# Mutations in a nanobody designed against a PepSY domain-containing protein

The target is a PepSY domain-containing protein from Hyphomicrobiales, possibly a single domain of it: MQPRAGAVRSTGETAPADLQLLCASEAATRLGTTESVLPVSSMAGPNGTYQVNLAVGSGQAVCFVDNNGIVQSVTMV

The starting nanobody, numbered sequentially along its chain, is: DVQLQESGGGLVQAGGSLRLSCAASGSISSFYVVGWWRQAPGKEREFVARILSSGSTRLADSVKGRFTISIDSAENTLALQMNRLKPEDTAVYYCFAWNGILYWGQGTQVTVSS

The two are predicted to dock like this:
Amino acid sequence: MQPRAGAVRSTGETAPADLQLLCASEAATRLGTTESVLPVSSMAGPNGTYQVNLAVGSGQAVCFVDNNGIVQSVTMV
Amino acid sequence: DVQLQESGGGLVQAGGSLRLSCAASGSISSFYVVGWWRQAPGKEREFVARILSSGSTRLADSVKGRFTISIDSAENTLALQMNRLKPEDTAVYYCFAWNGILYWGQGTQVTVSS
């Protein structure tokens, strides 16, 4: 049944904590919000990125960040 | 409640240098990220530089090689050393600090004359 030393990994791999915090801080500064911004979940994204889901006050945002800490996008959802 | 106060702005000729400082009322080491944004008249705010609690730094491509960001833990200040200034660096510079909530300073004007 199963795989797998070296098996293909599914989505849902979490981002390193420092990248999640980078996403949250970058979202706060890009959005210009003084509301609380916190990472709530993360997963592997395309092309060596991570998707980090953020709570922004009572709303949500999605952030993509690469392994070098470059935030590629922040989008309110 | 955290208060941030910038200082060190002013008028300088192109090619010159300035050093901005940002003093915090609370411990600057308690933040995950501190840094600088800037805004020129009629333009959107622009990221300049940030430093993480780990010491890792990032600078905008437009300022790499010319600006350096640092923390003086003993003085509890964030600094931005700005060298080889260009007229395009003219803006109000704002320090920020983030620990889950974002705090801004009031801004300091930097004007670079040609």

All structures and binding effects here are predictions, which only experiments could confirm.

## G100->D

The mutation G100->D in the binder's CDR3 is predicted to be deleterious. It adds a negative charge and restricts a flexible backbone, but neither design has a reliable binding position, so contacts cannot explain the result. The starting design remains the incumbent, the best design so far.

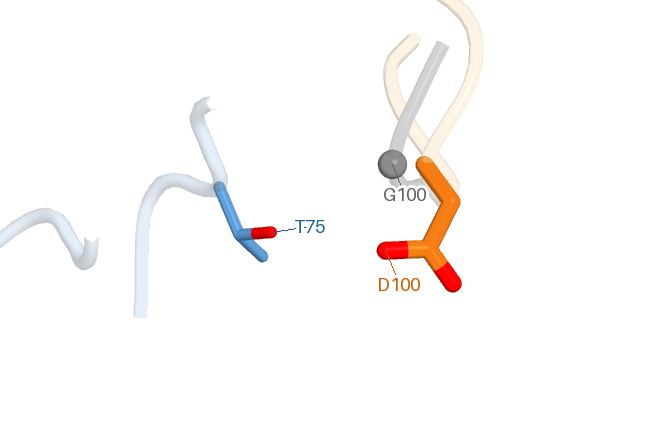
G100->D near target T75, with the old binder overlaid on the new pose and the old side chain in gray, the new in orange and target residues in blue. Here and below, any dashes link polar atoms that lie close in one sampled model; the description keeps to bonds found in a majority of the models.

## F96->L

Exchanging an aromatic ring for a smaller aliphatic group in CDR3, F96->L, is computed to be unfavorable. The placement on the target remains uncertain, leaving no structural explanation, and the mutation is dropped.

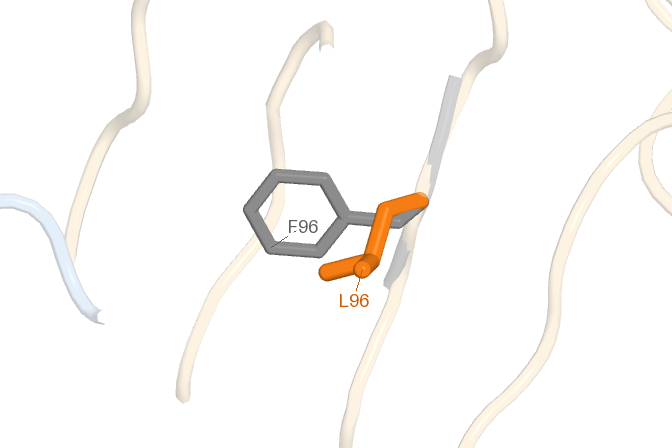
F96->L, with the old binder overlaid on the new pose and no target residue close enough to draw.

## L52->I and W98->Y

Together, L52->I in CDR2 and W98->Y in CDR3 are predicted to be beneficial, and this variant becomes the incumbent. The binder now adopts a defined position. Its I52 rests against D18 and L22 on a target helix, while Y98 lies against A24 and S25 and hydrogen-bonds to the backbone of target strand residue V37. Tyrosine plausibly suits this spot by combining a flat ring with a hydroxyl, although neither mutation can be credited alone.

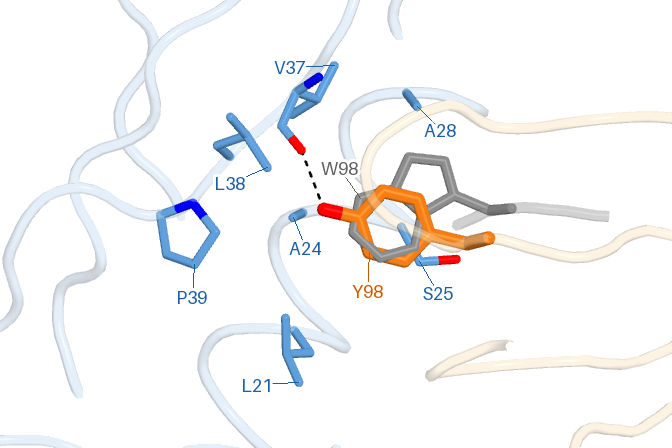
W98->Y among target L21, A24, S25, A28, V37, L38 and P39.

## I52->Q

The CDR2 mutation I52->Q is predicted to be strongly deleterious and is discarded. Isoleucine contacts target D18 and L22, whereas with glutamine the whole binder loses its defined placement. A flexible, polar amide is probably a poor substitute for a compact hydrocarbon beside the leucine.

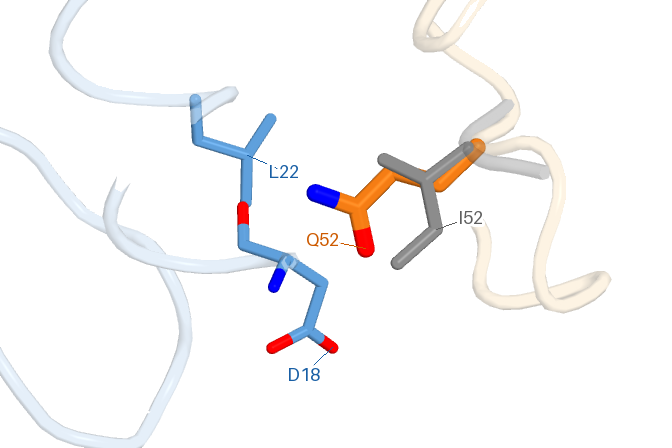
I52->Q overlaid on the earlier pose, beside target D18 and L22.

## Y98->V

In CDR3, Y98->V is computed to be highly unfavorable, so the incumbent stands. Valine is much shorter than the tyrosine that spans from target A24 and S25 to V37, and its side chain cannot hydrogen-bond. No reliable complex emerges, suggesting that this bridge between helix and strand anchors the binder.

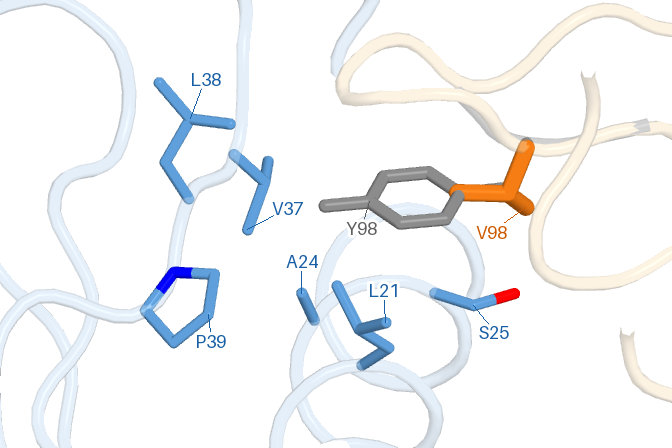
Y98->V overlaid on the earlier pose, among target L21, A24, S25, V37, L38 and P39.

## Y32->R and V33->E

The CDR1 pair Y32->R and V33->E is predicted to be strongly deleterious and is not retained. In the incumbent, Y32 leans on target L21, and V33 on L22 and S25. The variant's placement is uncertain, perhaps because burying charges against leucines is costly, though either mutation could be responsible.

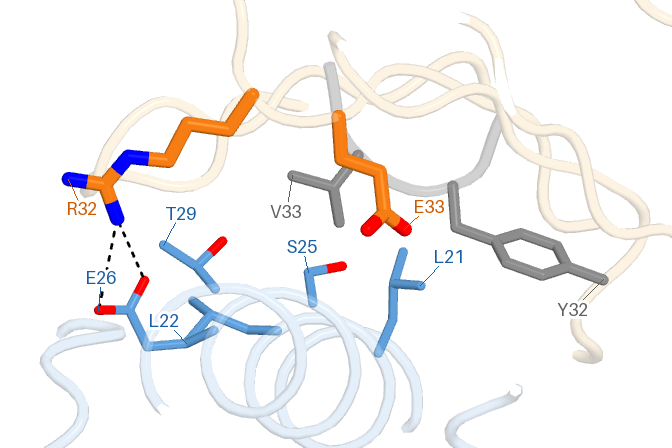
V33->E and Y32->R with target L21, L22, S25, E26 and T29.

## R58->P and Y98->A

Combining R58->P in CDR2 with Y98->A in CDR3 is computed to be very unfavorable, and both are rejected. The incumbent's R58 touches target I70 and its Y98 bonds to V37, but the variant has no dependable binding mode. Given the valine result, losing the tyrosine may be enough, so the effect of proline is unknown.

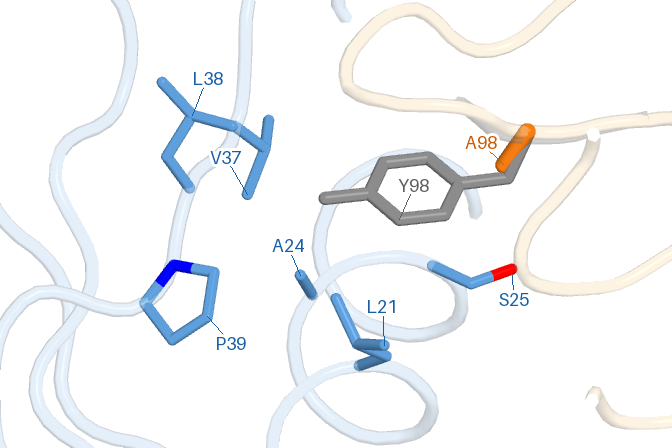
Y98->A overlaid on the earlier pose, among target L21, A24, S25, V37, L38 and P39.

## Y98->L and L102->S

The CDR3 mutations Y98->L and L102->S are predicted to be strongly deleterious, leaving the incumbent unchanged. Leucine lacks the ring and hydroxyl of Y98, and serine removes much of the nonpolar surface that L102 presents to target A28 and T29. The complex becomes ill-defined, and the two losses cannot be separated.

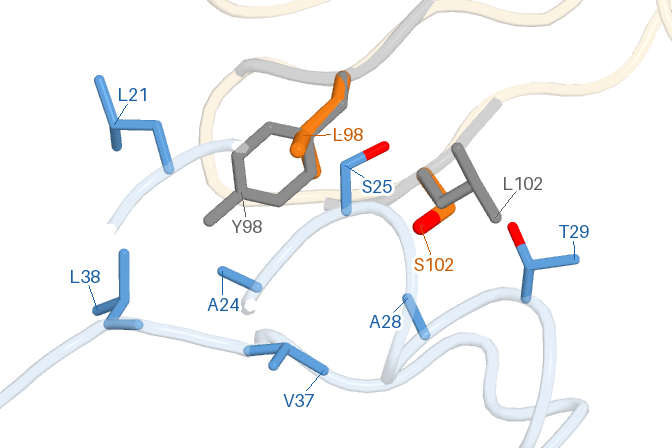
Y98->L and L102->S overlaid on the earlier pose, with target L21, A24, S25, A28, T29, V37 and L38.

## I52->Y and G100->Y

A variant with I52->Y in CDR2 and G100->Y in CDR3 is computed to be highly unfavorable and is set aside. Binder I52 sits against target D18 and L22, and G100 forms a main-chain hydrogen bond with the backbone of V37. A large ring could crowd either close approach, which may be why the variant cannot be placed reliably.

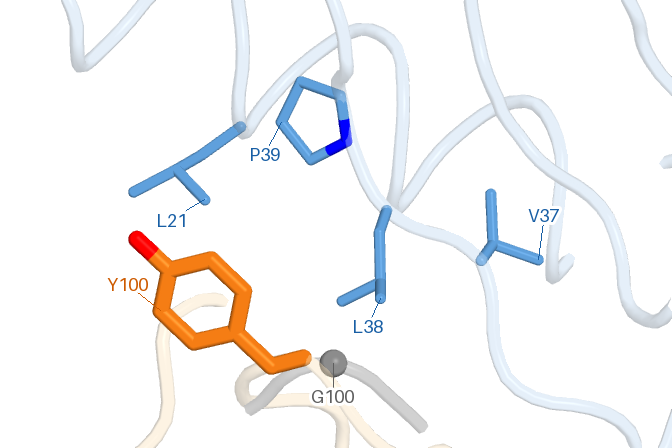
G100->Y with target L21, V37, L38 and P39.

## Y32->V, R50->W and I52->W

Y32->V in CDR1, with R50->W and I52->W in CDR2, is predicted to be strongly deleterious, and the incumbent is kept. The variant shrinks the side chain on target L21 and puts bulky indoles where R50 and I52 meet L22. No clear binding position survives. Poor shape matching is a reasonable inference, but no single mutation can be blamed.

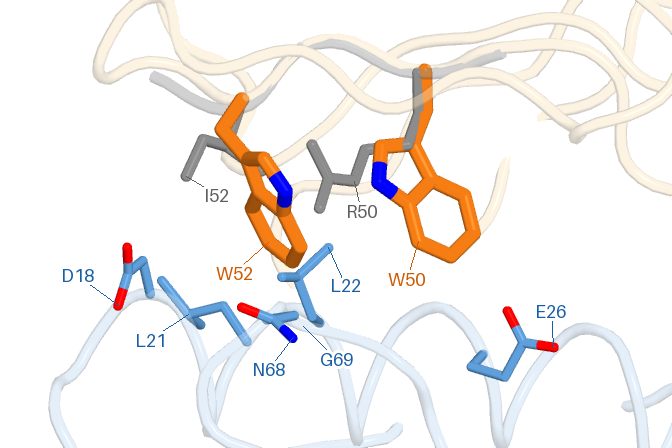
R50->W and I52->W overlaid on the earlier pose, with target D18, L21, L22, E26, N68 and G69.

## Y32->I, V33->W and G100->I

The combination of Y32->I and V33->W in CDR1 with G100->I in CDR3 is computed to be very unfavorable and goes no further. The original residues meet target L21, L22, S25 and the V37 backbone, whereas the variant's position is unresolved. All the replacements are hydrophobic, which suggests that nonpolar character is insufficient without the appropriate size.

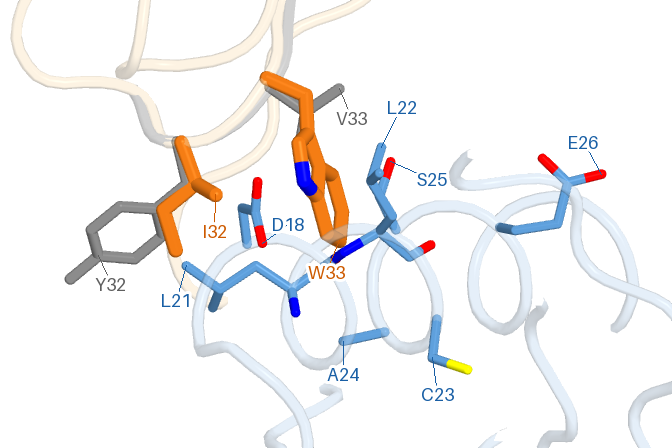
V33->W and Y32->I overlaid on the earlier pose, with target D18, L21, L22, C23, A24, S25 and E26.

## I101->R

The CDR3 mutation I101->R is predicted to be beneficial and joins I52 and Y98 in the new incumbent. Isoleucine touches only S36 in a target loop. Arginine keeps that contact, extends along E35 and hydrogen-bonds to the backbone of T34. A long side chain with hydrogen-bond donors appears to suit this polar loop, although no salt bridge with E35 is modelled.

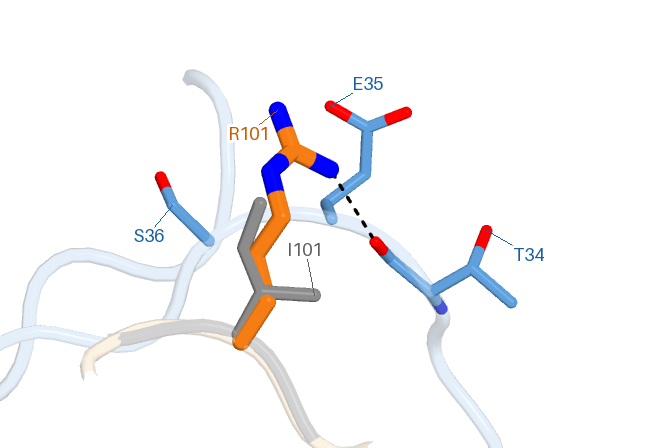
I101->R beside target T34, E35 and S36.

## R58->Y

In CDR2, R58->Y is computed to be highly favorable and is carried forward. Where arginine touches target I70, tyrosine settles against L22, N68 and G69. The rest of the interface adjusts: binder R50 gains a salt bridge with target E26, framework W37 also reaches E26, V33 moves from L22 to L21, and I52 leaves L22. The gain probably reflects both the ring's fit beside the helix and this wider reseating.

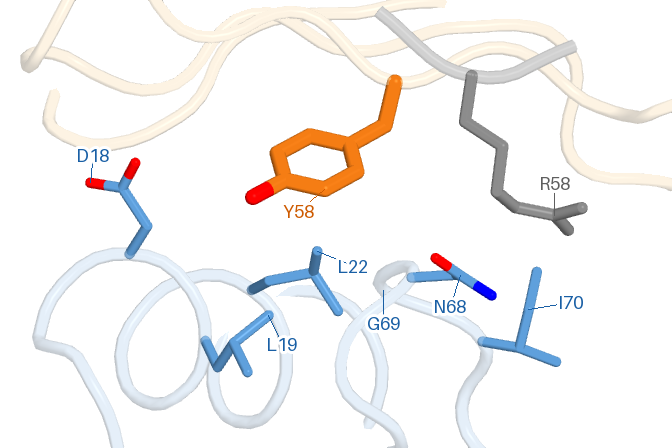
R58->Y among target D18, L19, L22, N68, G69 and I70.

## S53->K

S53->K, also in CDR2, is predicted to be deleterious and is not adopted. Serine only grazes target L21, and lysine finds no consistent partner. The neighboring binder residue I52, which now contacts L21, loses that interaction, so the cost may arise indirectly from a disturbed loop.

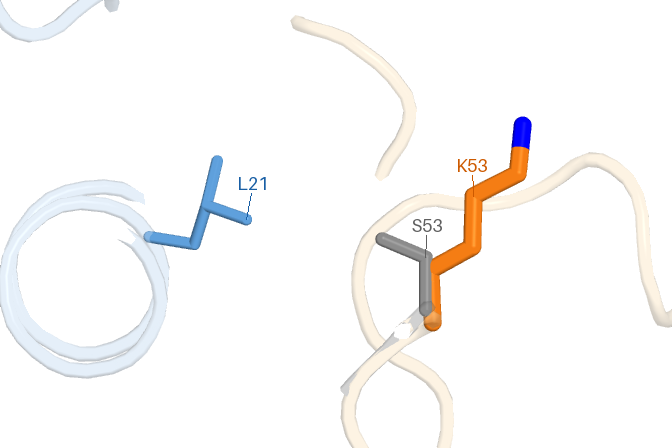
S53->K near target L21.

## Y58->D

The CDR2 mutation Y58->D is computed to be strongly unfavorable, so tyrosine stays. Aspartate gives up target N68 and G69 and only brushes L22. Binder R50 trades its E26 salt bridge for a hydrogen bond to the G69 backbone, and I52 slips from L21 back to L22. This partly reverses the changes seen with R58->Y, supporting the idea that the ring holds the binder in its better position.

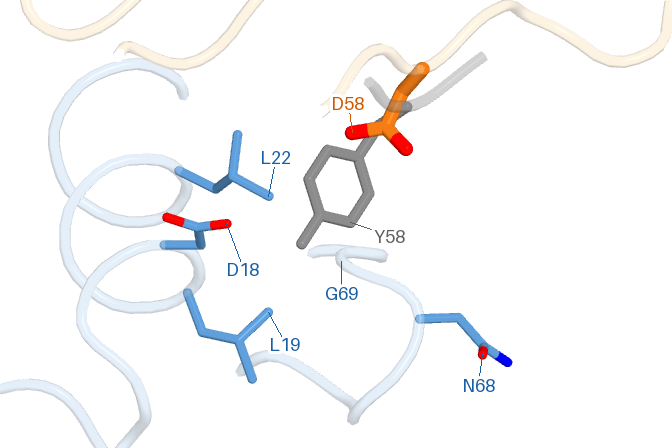
Y58->D among target D18, L19, L22, N68 and G69.

## S56->Y

Enlarging a CDR2 serine through S56->Y is predicted to be highly deleterious, and the incumbent is unchanged. Serine hydrogen-bonds to target D18, which tyrosine scarcely contacts. Binder I52 also shifts from L21 to L22, and Y58 loses N68. Both side chains carry a hydroxyl, but the short one seems to place it at the distance the carboxylate requires.

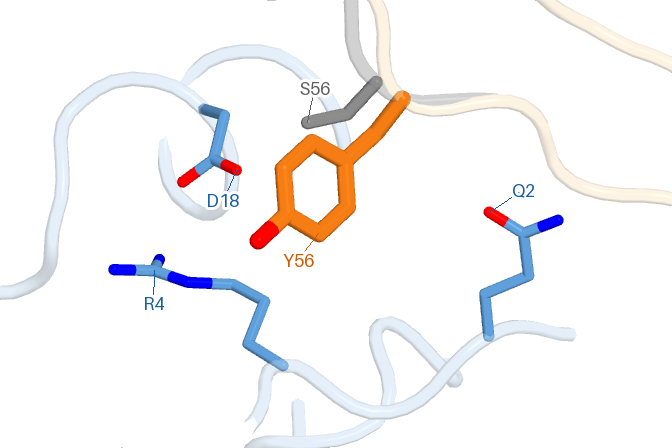
S56->Y with target Q2, R4 and D18.

## S54->T, T57->I and F96->M

S54->T and T57->I in CDR2, together with F96->M in CDR3, are computed to be favorable, and all enter the incumbent. Binder S54 hydrogen-bonds to target D18, while T54 instead lies against A17 and D18. S56 fits more closely against D18, and Y58 gains a hydrogen bond to it. Position 57 has no persistent target contact before or after, and M96 loses the marginal touch of F96 on S25. Tighter packing around D18 could explain the gain, but no mutation is tested alone.

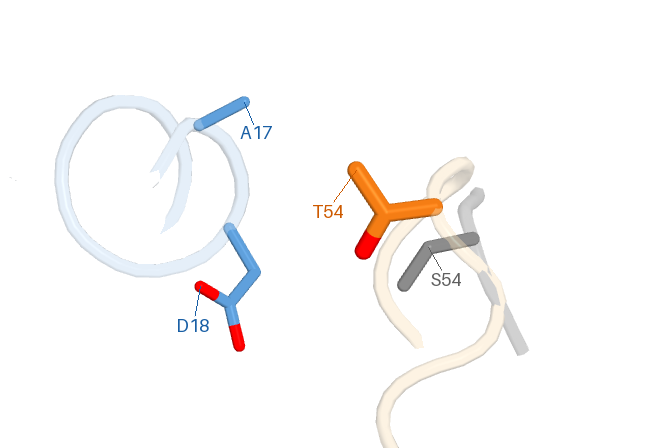
S54->T beside target A17 and D18.

## Y32->G and R50->L

Pairing Y32->G in CDR1 with R50->L in CDR2 is predicted to be strongly deleterious, and neither is kept. Glycine removes the ring that covers target L21. Leucine might preserve the contact of R50 with L22, but cannot form its salt bridge with E26. The binder no longer has a well-defined position, and either loss could account for that.

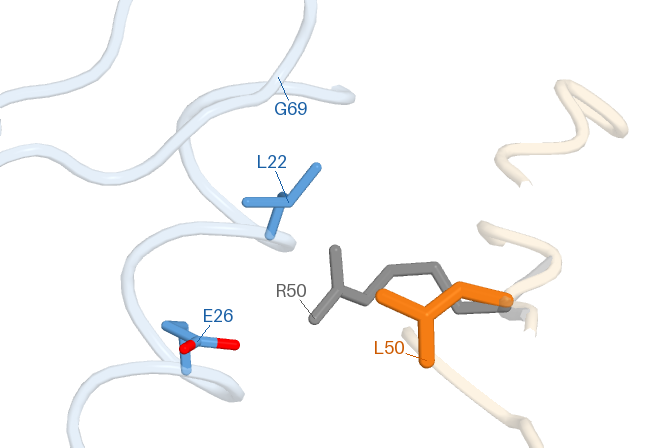
R50->L overlaid on the earlier pose, with target L22, E26 and G69.

## The final design and what the target favors

The best design carries L52->I, S54->T, T57->I, R58->Y, F96->M, W98->Y and I101->R. These mutations are together predicted to be highly beneficial relative to the start, and the interface is modelled with confidence.

Its sequence is: DVQLQESGGGLVQAGGSLRLSCAASGSISSFYVVGWWRQAPGKEREFVARIISTGSIYLADSVKGRFTISIDSAENTLALQMNRLKPEDTAVYYCMAYNGRLYWGQGTQVTVSS

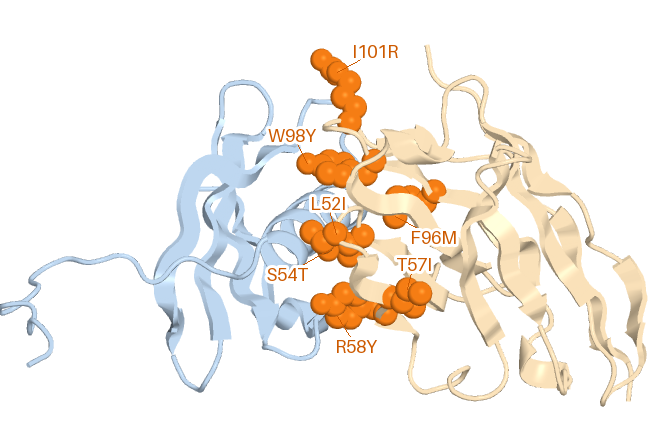
The final complex, with the target in pale blue, the binder in pale orange and side chains that differ from the start as orange spheres.

The predictions favor a binder that covers the target helix from A17 to T29 and holds the nearby strand at V37. Tyrosines at binder positions 58 and 98 have the clearest support. Y58 lies against target L22, N68 and G69, while Y98 links A24 and S25 to the V37 backbone. Binder G100 also bonds to that backbone, and position 101 favors a long hydrogen-bond donor, arginine, for the T34 to S36 loop.

Along the helix, the models favor well-fitted, largely nonpolar side chains: binder Y32, V33 and I52 at target L21, and L102 with framework W37 and W104 around T29. The target's acidic residues take specific partners, with small S56 and T54 and the Y58 hydroxyl at D18, and R50 at E26. The preferences at binder positions 32, 33, 50, 54 and 102 are less certain, because these change only alongside other mutations.

The predictions argue against aliphatic replacements for Y98, aspartate at 58, glutamine at 52, lysine at 53 and a bulky ring at 56. More tentatively, they disfavor charges facing the target's leucines, the loss of R50, and larger residues at binder positions 33, 52 and 100.